# Designing a minibinder for a DUF6966 domain-containing protein

The target is a DUF6966 domain-containing protein from Micromonosporaceae.

Target sequence: MTRDGIRGGQQRVDVLLDRLTDAEERLHQLGDGHWANWLARDRARVAQGDAYGLEHLKQAFGGMGSINDAYPQDDGAIGATLADIHRLAAQLLADHQAADGPGVHRSPPR

Starting binder: GPRRLSDEEQERLIEARAKELFDEYTREYGLSPEEAIERAFDIVAEAISPLPQFEGISEEDLRKIFERFLEREAAR

Here is the predicted structure of the unmutated complex.
Amino acid sequence: MTRDGIRGGQQRVDVLLDRLTDAEERLHQLGDGHWANWLARDRARVAQGDAYGLEHLKQAFGGMGSINDAYPQDDGAIGATLADIHRLAAQLLADHQAADGPGVHRSPPR
Amino acid sequence: GPRRLSDEEQERLIEARAKELFDEYTREYGLSPEEAIERAFDIVAEAISPLPQFEGISEEDLRKIFERFLEREAAR
Repeated sequence: MTRDGIRGGQQRVDVLLDRLTDAEERLHQLGDGHWANWLARDRARVAQGDAYGLEHLKQAFGGMGSINDAYPQDDGAIGATLADIHRLAAQLLADHQAADGPGVHRSPPR
Repeated sequence: GPRRLSDEEQERLIEARAKELFDEYTREYGLSPEEAIERAFDIVAEAISPLPQFEGISEEDLRKIFERFLEREAAR
């Protein structure tokens, strides 16, 4: 078992999944089925190891009408949770793209 | 409630987002322009569907906006 990157990466995935579950429940309580469903689909993808889930999740935070336009970071607990989700998704996606993208893969002795 | 944007403002915002996605997909993901446009369209269509600011825009209207965007990108 690797000590650093893989265990740390899996811990971030687990935190992301937990945050997604919390946000989905809150968004349903607020009557926002659209964003709740967006997050739920990506949670399922991430749980299955499908990196498209990270990409699609990140796109919820981009551009006009984004989820963080609806729930800004300073908008209570939901805003803070969504900010955590965005940061974790971006971090995990960047790590994934470094392994698969057009650039250099990550060094084995990370 | 939030009010509907004019047709011009809707198109401007949609084009700005389309360009962000198109650039990301072609430059960072290495997708062809055709693949990038298809994926960007799907993201934007899904994102704006519940928004009052974009009320009244049909999938056909959105496709025309993306066609104009692609024409502009091809002319660069």

All structures and outcomes here are computed predictions, not measurements of binding.

## 1. V44F and P50Q

Q: Binder V44, in helix 2, grazes target M64, and loop residue P50 rests against target H34. What do V44F and P50Q do?

A: They bring a large predicted loss, and the mutant cannot be placed reliably on the target. Phenylalanine may crowd the helix, or losing proline may loosen the loop. The starting binder remains the working design.

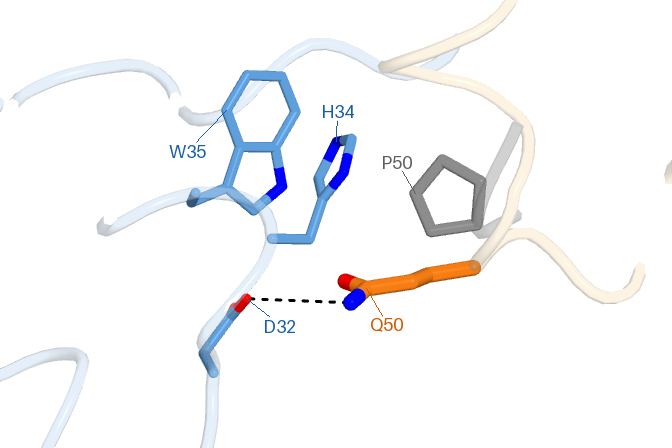
P50Q near target D32, H34 and W35, with the old side chain gray, the new one orange and target residues blue. Dashes in these pictures mark polar contacts in a single prediction; some don't hold up in repeat predictions, and the text doesn't count them.

## 2. Y29Q and I43R

Q: Binder Y29, in helix 1, lies against target E55, and I43, in helix 2, against target Q59. How do Y29Q and I43R fare?

A: Predicted affinity decreases sharply, with no dependable binding arrangement. Both substitutions trade a packing surface for a flexible polar chain, which may cover the target helix poorly. Neither is kept.

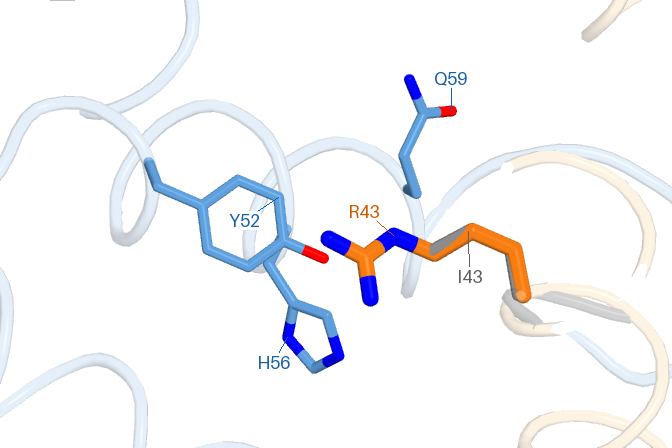
I43R near target Y52, H56 and Q59, with the mutant laid onto the earlier pose.

## 3. L21R and A47T

Q: Binder L21, in helix 1, touches target Q59, while A47, in helix 2, meets target W38. What follows from L21R and A47T?

A: The modelled interface deteriorates severely, leaving the pose uncertain. Arginine may put a charge in a sheltered spot, and threonine's branching near the backbone suits helices poorly. Both are dropped.

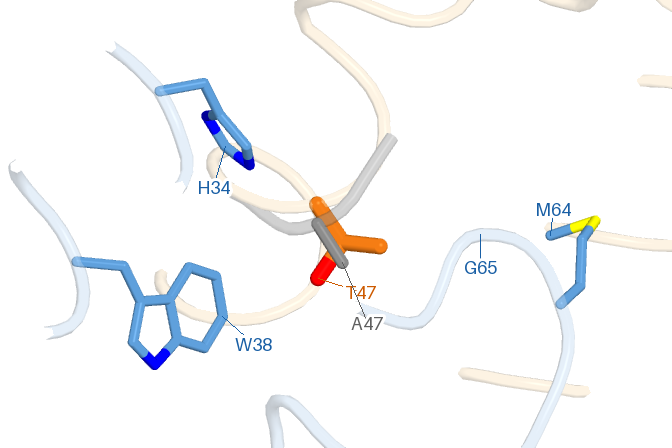
A47T near target H34, W38, M64 and G65.

## 4. E20F, E24Y and L51F

Q: Binder E24, in helix 1, forms a salt bridge with target K58 and a hydrogen bond with Q59. Binder E20 and L51 just brush target G63 and G65, respectively. What about E20F, E24Y and L51F?

A: The trio is predicted to diminish binding greatly, and no reliable complex emerges. The salt bridge is no longer possible, and the rings may crowd the target's glycine-rich loop. The working design stands.

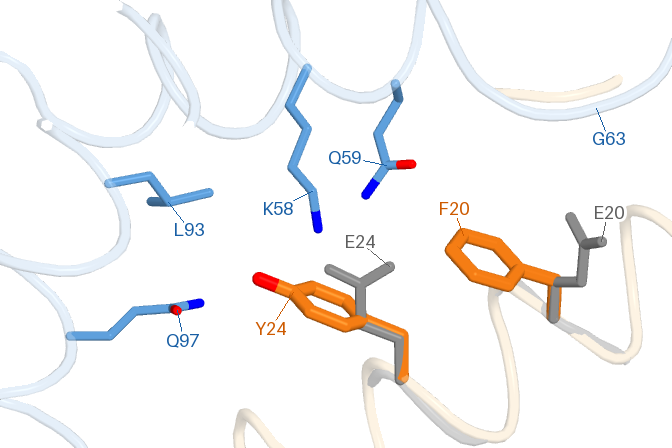
E24Y and E20F with target K58, Q59, G63, L93 and Q97, the mutant laid onto the earlier pose.

## 5. E20Q and E46S

Q: Binder E20 skims target G63, and E46, in helix 2, leans on target W38 and hydrogen-bonds to H56. What happens with E20Q and E46S?

A: Predicted binding is reduced, and the mutant's placement is doubtful. Serine is probably too short to reach both of glutamate's partners, though E20Q may contribute. The pair is discarded.

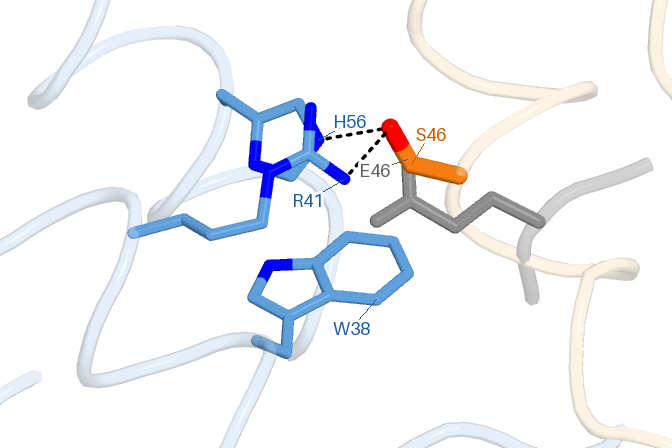
E46S near target W38, R41 and H56.

## 6. L21F, Y25F and A47V

Q: Binder L21 and A47 contact target Q59 and W38, respectively, and Y25, in helix 1, lies along target E55 and hydrogen-bonds to it. How does a mutant with L21F, Y25F and A47V compare?

A: It shows a large predicted loss and lacks a trustworthy pose. The missing hydroxyl at 25 or added bulk at 21 could be responsible, as could valine, which branches like threonine. None carries forward.

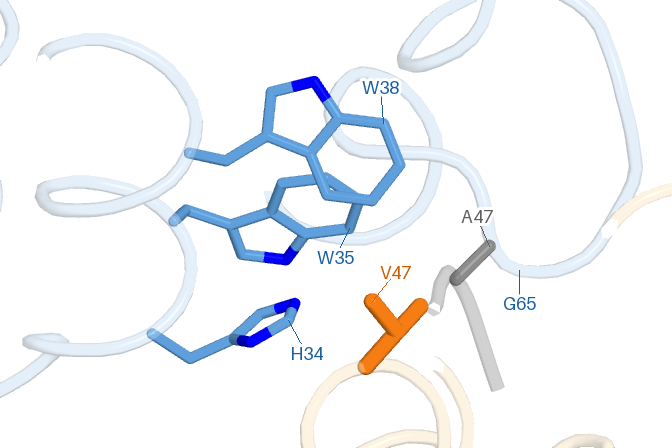
A47V near target H34, W35, W38 and G65.

## 7. A47L and P50H

Q: Binder A47 and P50 sit against target W38 and H34, respectively. What is the effect of A47L and P50H?

A: Predicted binding is essentially unchanged. L47 reaches target W35 as well as W38, H50 still meets H34, and binder I48 now touches target M64. However, binder R17 loses its hold on target G62, and Y25 its hydrogen bond to target E55, so the changes may cancel. Proline at 50 appears dispensable here, but the starting binder stays.

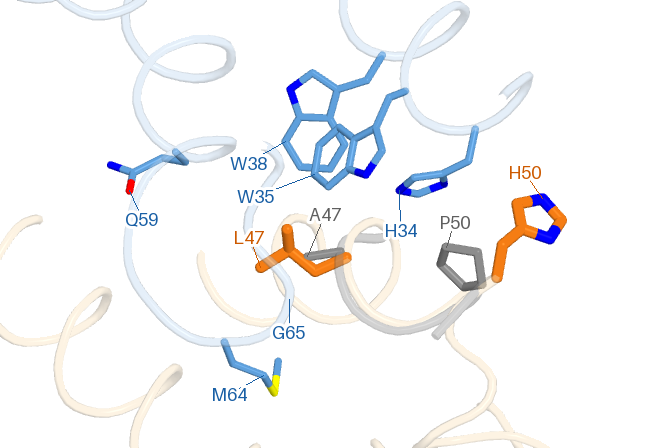
A47L and P50H with target H34, W35, W38, Q59, M64 and G65.

## 8. E24K and L51Y

Q: Binder E24 pairs with target K58 and Q59, while loop residue L51 lightly touches target G65. What comes of E24K and L51Y?

A: Predicted affinity decreases steeply, and the docking is unresolved. Lysine could repel target K58, and tyrosine, like phenylalanine earlier, may fit poorly at 51. Both are set aside.

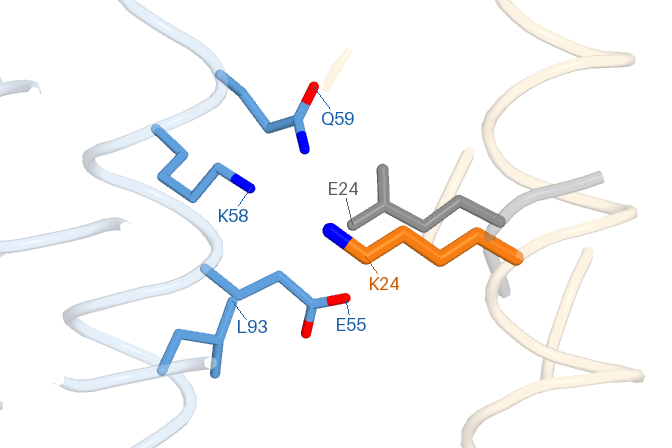
E24K near target E55, K58, Q59 and L93.

## 9. L21I, E24D and I43Q

Q: Binder L21, E24 and I43 all contact target Q59. How do L21I, E24D and I43Q affect the complex?

A: The modelled interface deteriorates greatly, with no credible pose. Altered branching, a shorter acid and a new polar group may together spoil the fit around Q59. The working design is retained.

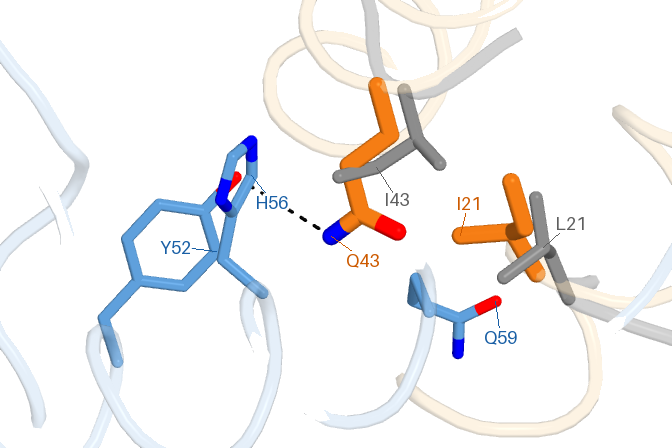
I43Q and L21I near target Y52, H56 and Q59.

## 10. I14M and L21A

Q: In helix 1, binder I14 grazes target M64 and L21 touches target Q59. What do I14M and L21A change?

A: The result is a predicted loss and an uncertain placement. Alanine may leave a gap where leucine supported the fold or the interface, although methionine's role cannot be separated. Neither is adopted.

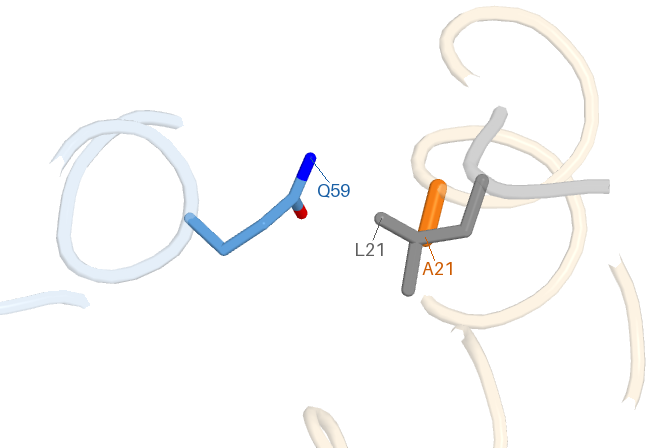
L21A beside target Q59.

## 11. L13K and Y25V

Q: Binder L13, in helix 1, nestles against target M64, and Y25 hydrogen-bonds to target E55. Where do L13K and Y25V lead?

A: Predicted binding is greatly reduced, and the mutant has no well-defined position. Lysine is probably a poor partner for hydrophobic M64, and valine lacks tyrosine's reach and hydroxyl. Both are rejected.

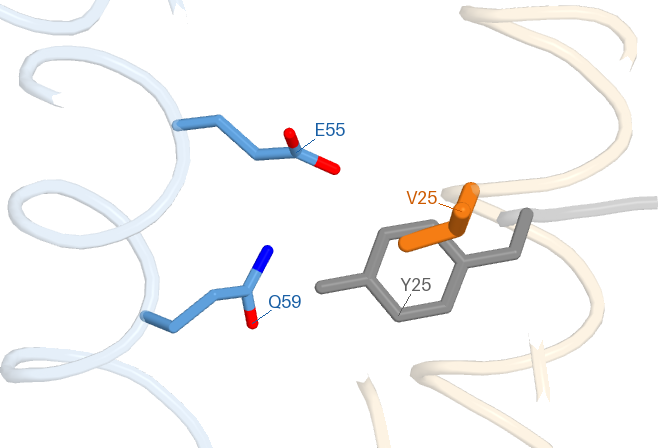
Y25V near target E55 and Q59.

## 12. Y29F and A47S

Q: Binder Y29 rests on target E55, and A47 on target W38. How do Y29F and A47S fare?

A: They are predicted to boost binding, and this mutant becomes the working design. F29 keeps the E55 contact and adds target L93 and Q97. S47 only brushes target W38 and M64, and binder Y25 loses contact with target E55. Without its hydroxyl, the ring at 29 may settle more easily against L93, though serine could share the credit.

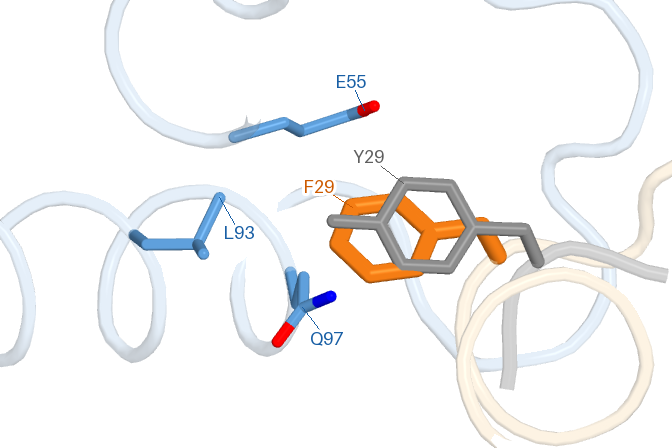
Y29F with target E55, L93 and Q97.

## 13. E24L, E35W and R39M

Q: Binder E24 has polar contacts with target K58 and Q59. In helix 2, E35 has no lasting partner, while R39 touches target Y52 and forms a salt bridge with E55. What follows from E24L, E35W and R39M?

A: A large predicted loss follows, without a reliable pose. Two salt bridges become impossible, and the hydrophobic replacements may offer too little in return. The previous working design continues.

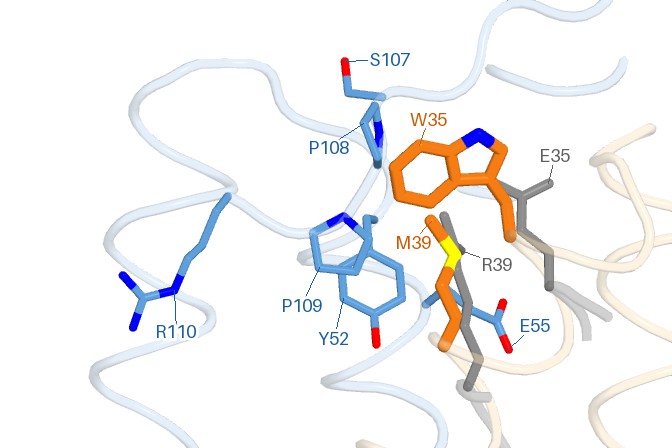
R39M and E35W with target Y52, E55 and S107 to R110.

## 14. R17K, E46I and F54Y

Q: Binder R17, in helix 1, hydrogen-bonds to target Q59 and the G62 backbone and lies along G62 to M64. Binder E46 meets target W38 and H56 and now forms a salt bridge with R41, while loop residue F54 touches target M64. What do R17K, E46I and F54Y do?

A: Predicted affinity decreases, and the binder adopts a different pose. K17 and Y54 have no consistent partners, and I46 lands on target R12, V15 and L88. Losing the hydrogen-bonding groups of arginine and glutamate plausibly releases the original site. None is kept.

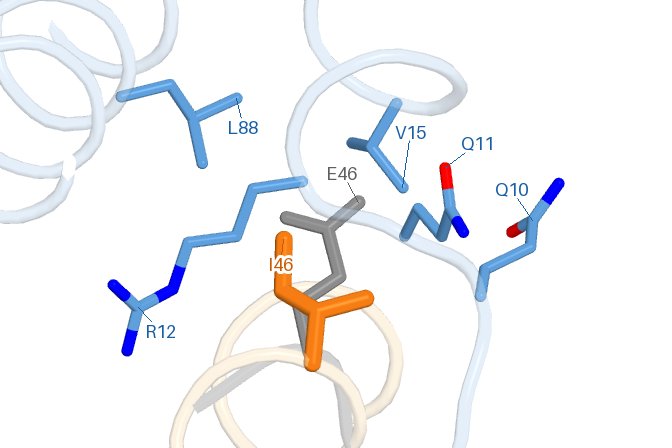
E46I near target Q10, Q11, R12, V15 and L88, with the old binder laid onto the new pose.

## 15. E35R and R39W

Q: Binder E35 makes no persistent contact, and R39 engages target Y52 and E55. What happens with E35R and R39W?

A: The modelled interface improves, and both join the working design. W39 lies against target Y52 and E55, its broad ring perhaps compensating for the salt bridge. R35 has no regular partner, so contacts do not explain any part it plays.

Binder Y25 regains its packing and hydrogen bond with target E55. Binder L21 and E24 lose their contacts with target Q59, I43 leaves target W38, and E24 now sits near the like charge of target E55.

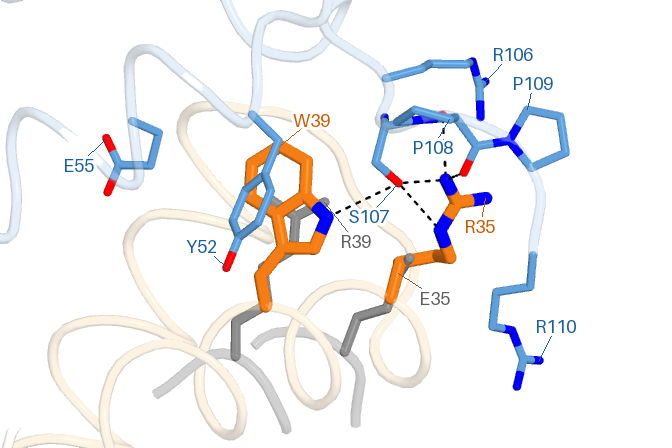
R39W and E35R with target Y52, E55 and R106 to R110.

## 16. I14V, D42E and I57F

Q: Binder D42, in helix 2, forms a salt bridge with target R41 and both touches and hydrogen-bonds to Y52. Binder I14 and loop residue I57 have no sustained target contact. How do I14V, D42E and I57F compare?

A: They give a predicted gain, and all three carry forward. E42 keeps the Y52 contacts, moves its salt bridge to target R45 and reaches H56. V14 grazes target M64, while F57 stays clear of the target. Binder W39 gains a backbone hydrogen bond to target Y52, and E24 loses its bridge to target K58. Glutamate's extra length is a plausible cause, but is not tested alone.

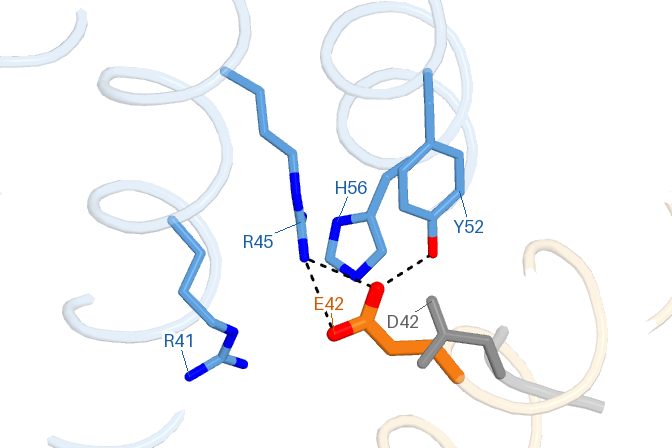
D42E with target R41, R45, Y52 and H56.

## 17. G30I, W39F and E46L

Q: Binder loop residue G30 skims target V104, W39 covers target Y52 and E55, and E46 engages target W38, R41 and H56. What about G30I, W39F and E46L?

A: Predicted binding is sharply reduced, leaving no dependable pose. Leucine cannot make glutamate's polar contacts, phenylalanine offers less surface than tryptophan, and isoleucine may strain the loop. The working design stays.

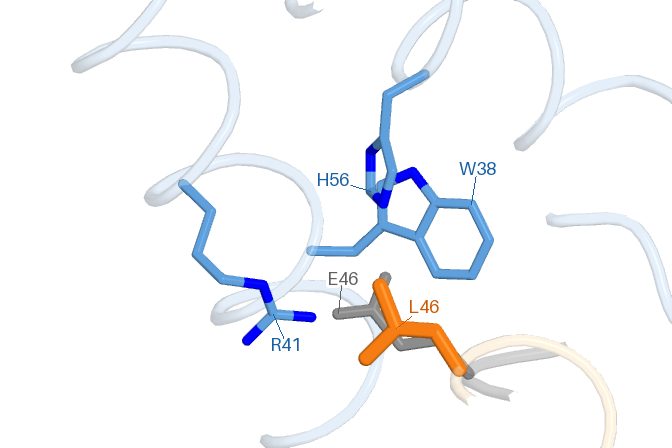
E46L near target W38, R41 and H56, with the mutant laid onto the earlier pose.

## What this target wants

The best design is mutant 16, which carries I14V, Y29F, E35R, R39W, D42E, A47S and I57F. Its predicted binding is greatly improved over the start, and its interface is modelled with confidence.

Final binder: GPRRLSDEEQERLVEARAKELFDEYTREFGLSPERAIEWAFEIVAESISPLPQFEGFSEEDLRKIFERFLEREAAR

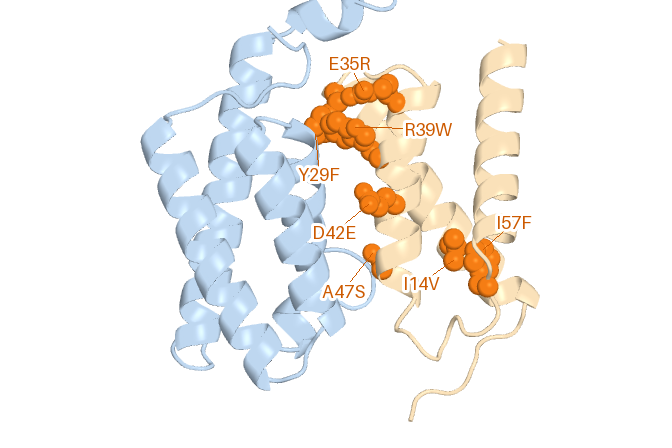
The final complex, with the target pale blue, the binder pale orange and side chains that differ from the start as orange spheres.

The predictions favor aromatic binder residues around target E55: Y25 hydrogen-bonds to it, F29 extends to target L93 and Q97, and W39 also covers target Y52. On helix 2 they favor glutamates at 42 and 46, which pair with target R45 and R41, respectively, and both reach H56. Hydrophobic I43 sits between them against target Y52, H56 and Q59.

Binder R17 supplies a hydrogen bond to target Q59 and joins nonpolar L51 and F54 around target M64, while P50 rests on target H34. Small serine at 47 accompanies a predicted gain, though leucine is tolerated.

The predictions argue against removing the acid at 46, polar residues at 43, aromatics at 51, and threonine or valine at 47. Every mutant replacing L21 or E24 also shows a predicted loss, although neither keeps its original target contacts in the final design. Because substitutions always come in groups, these preferences are inferences rather than isolated effects.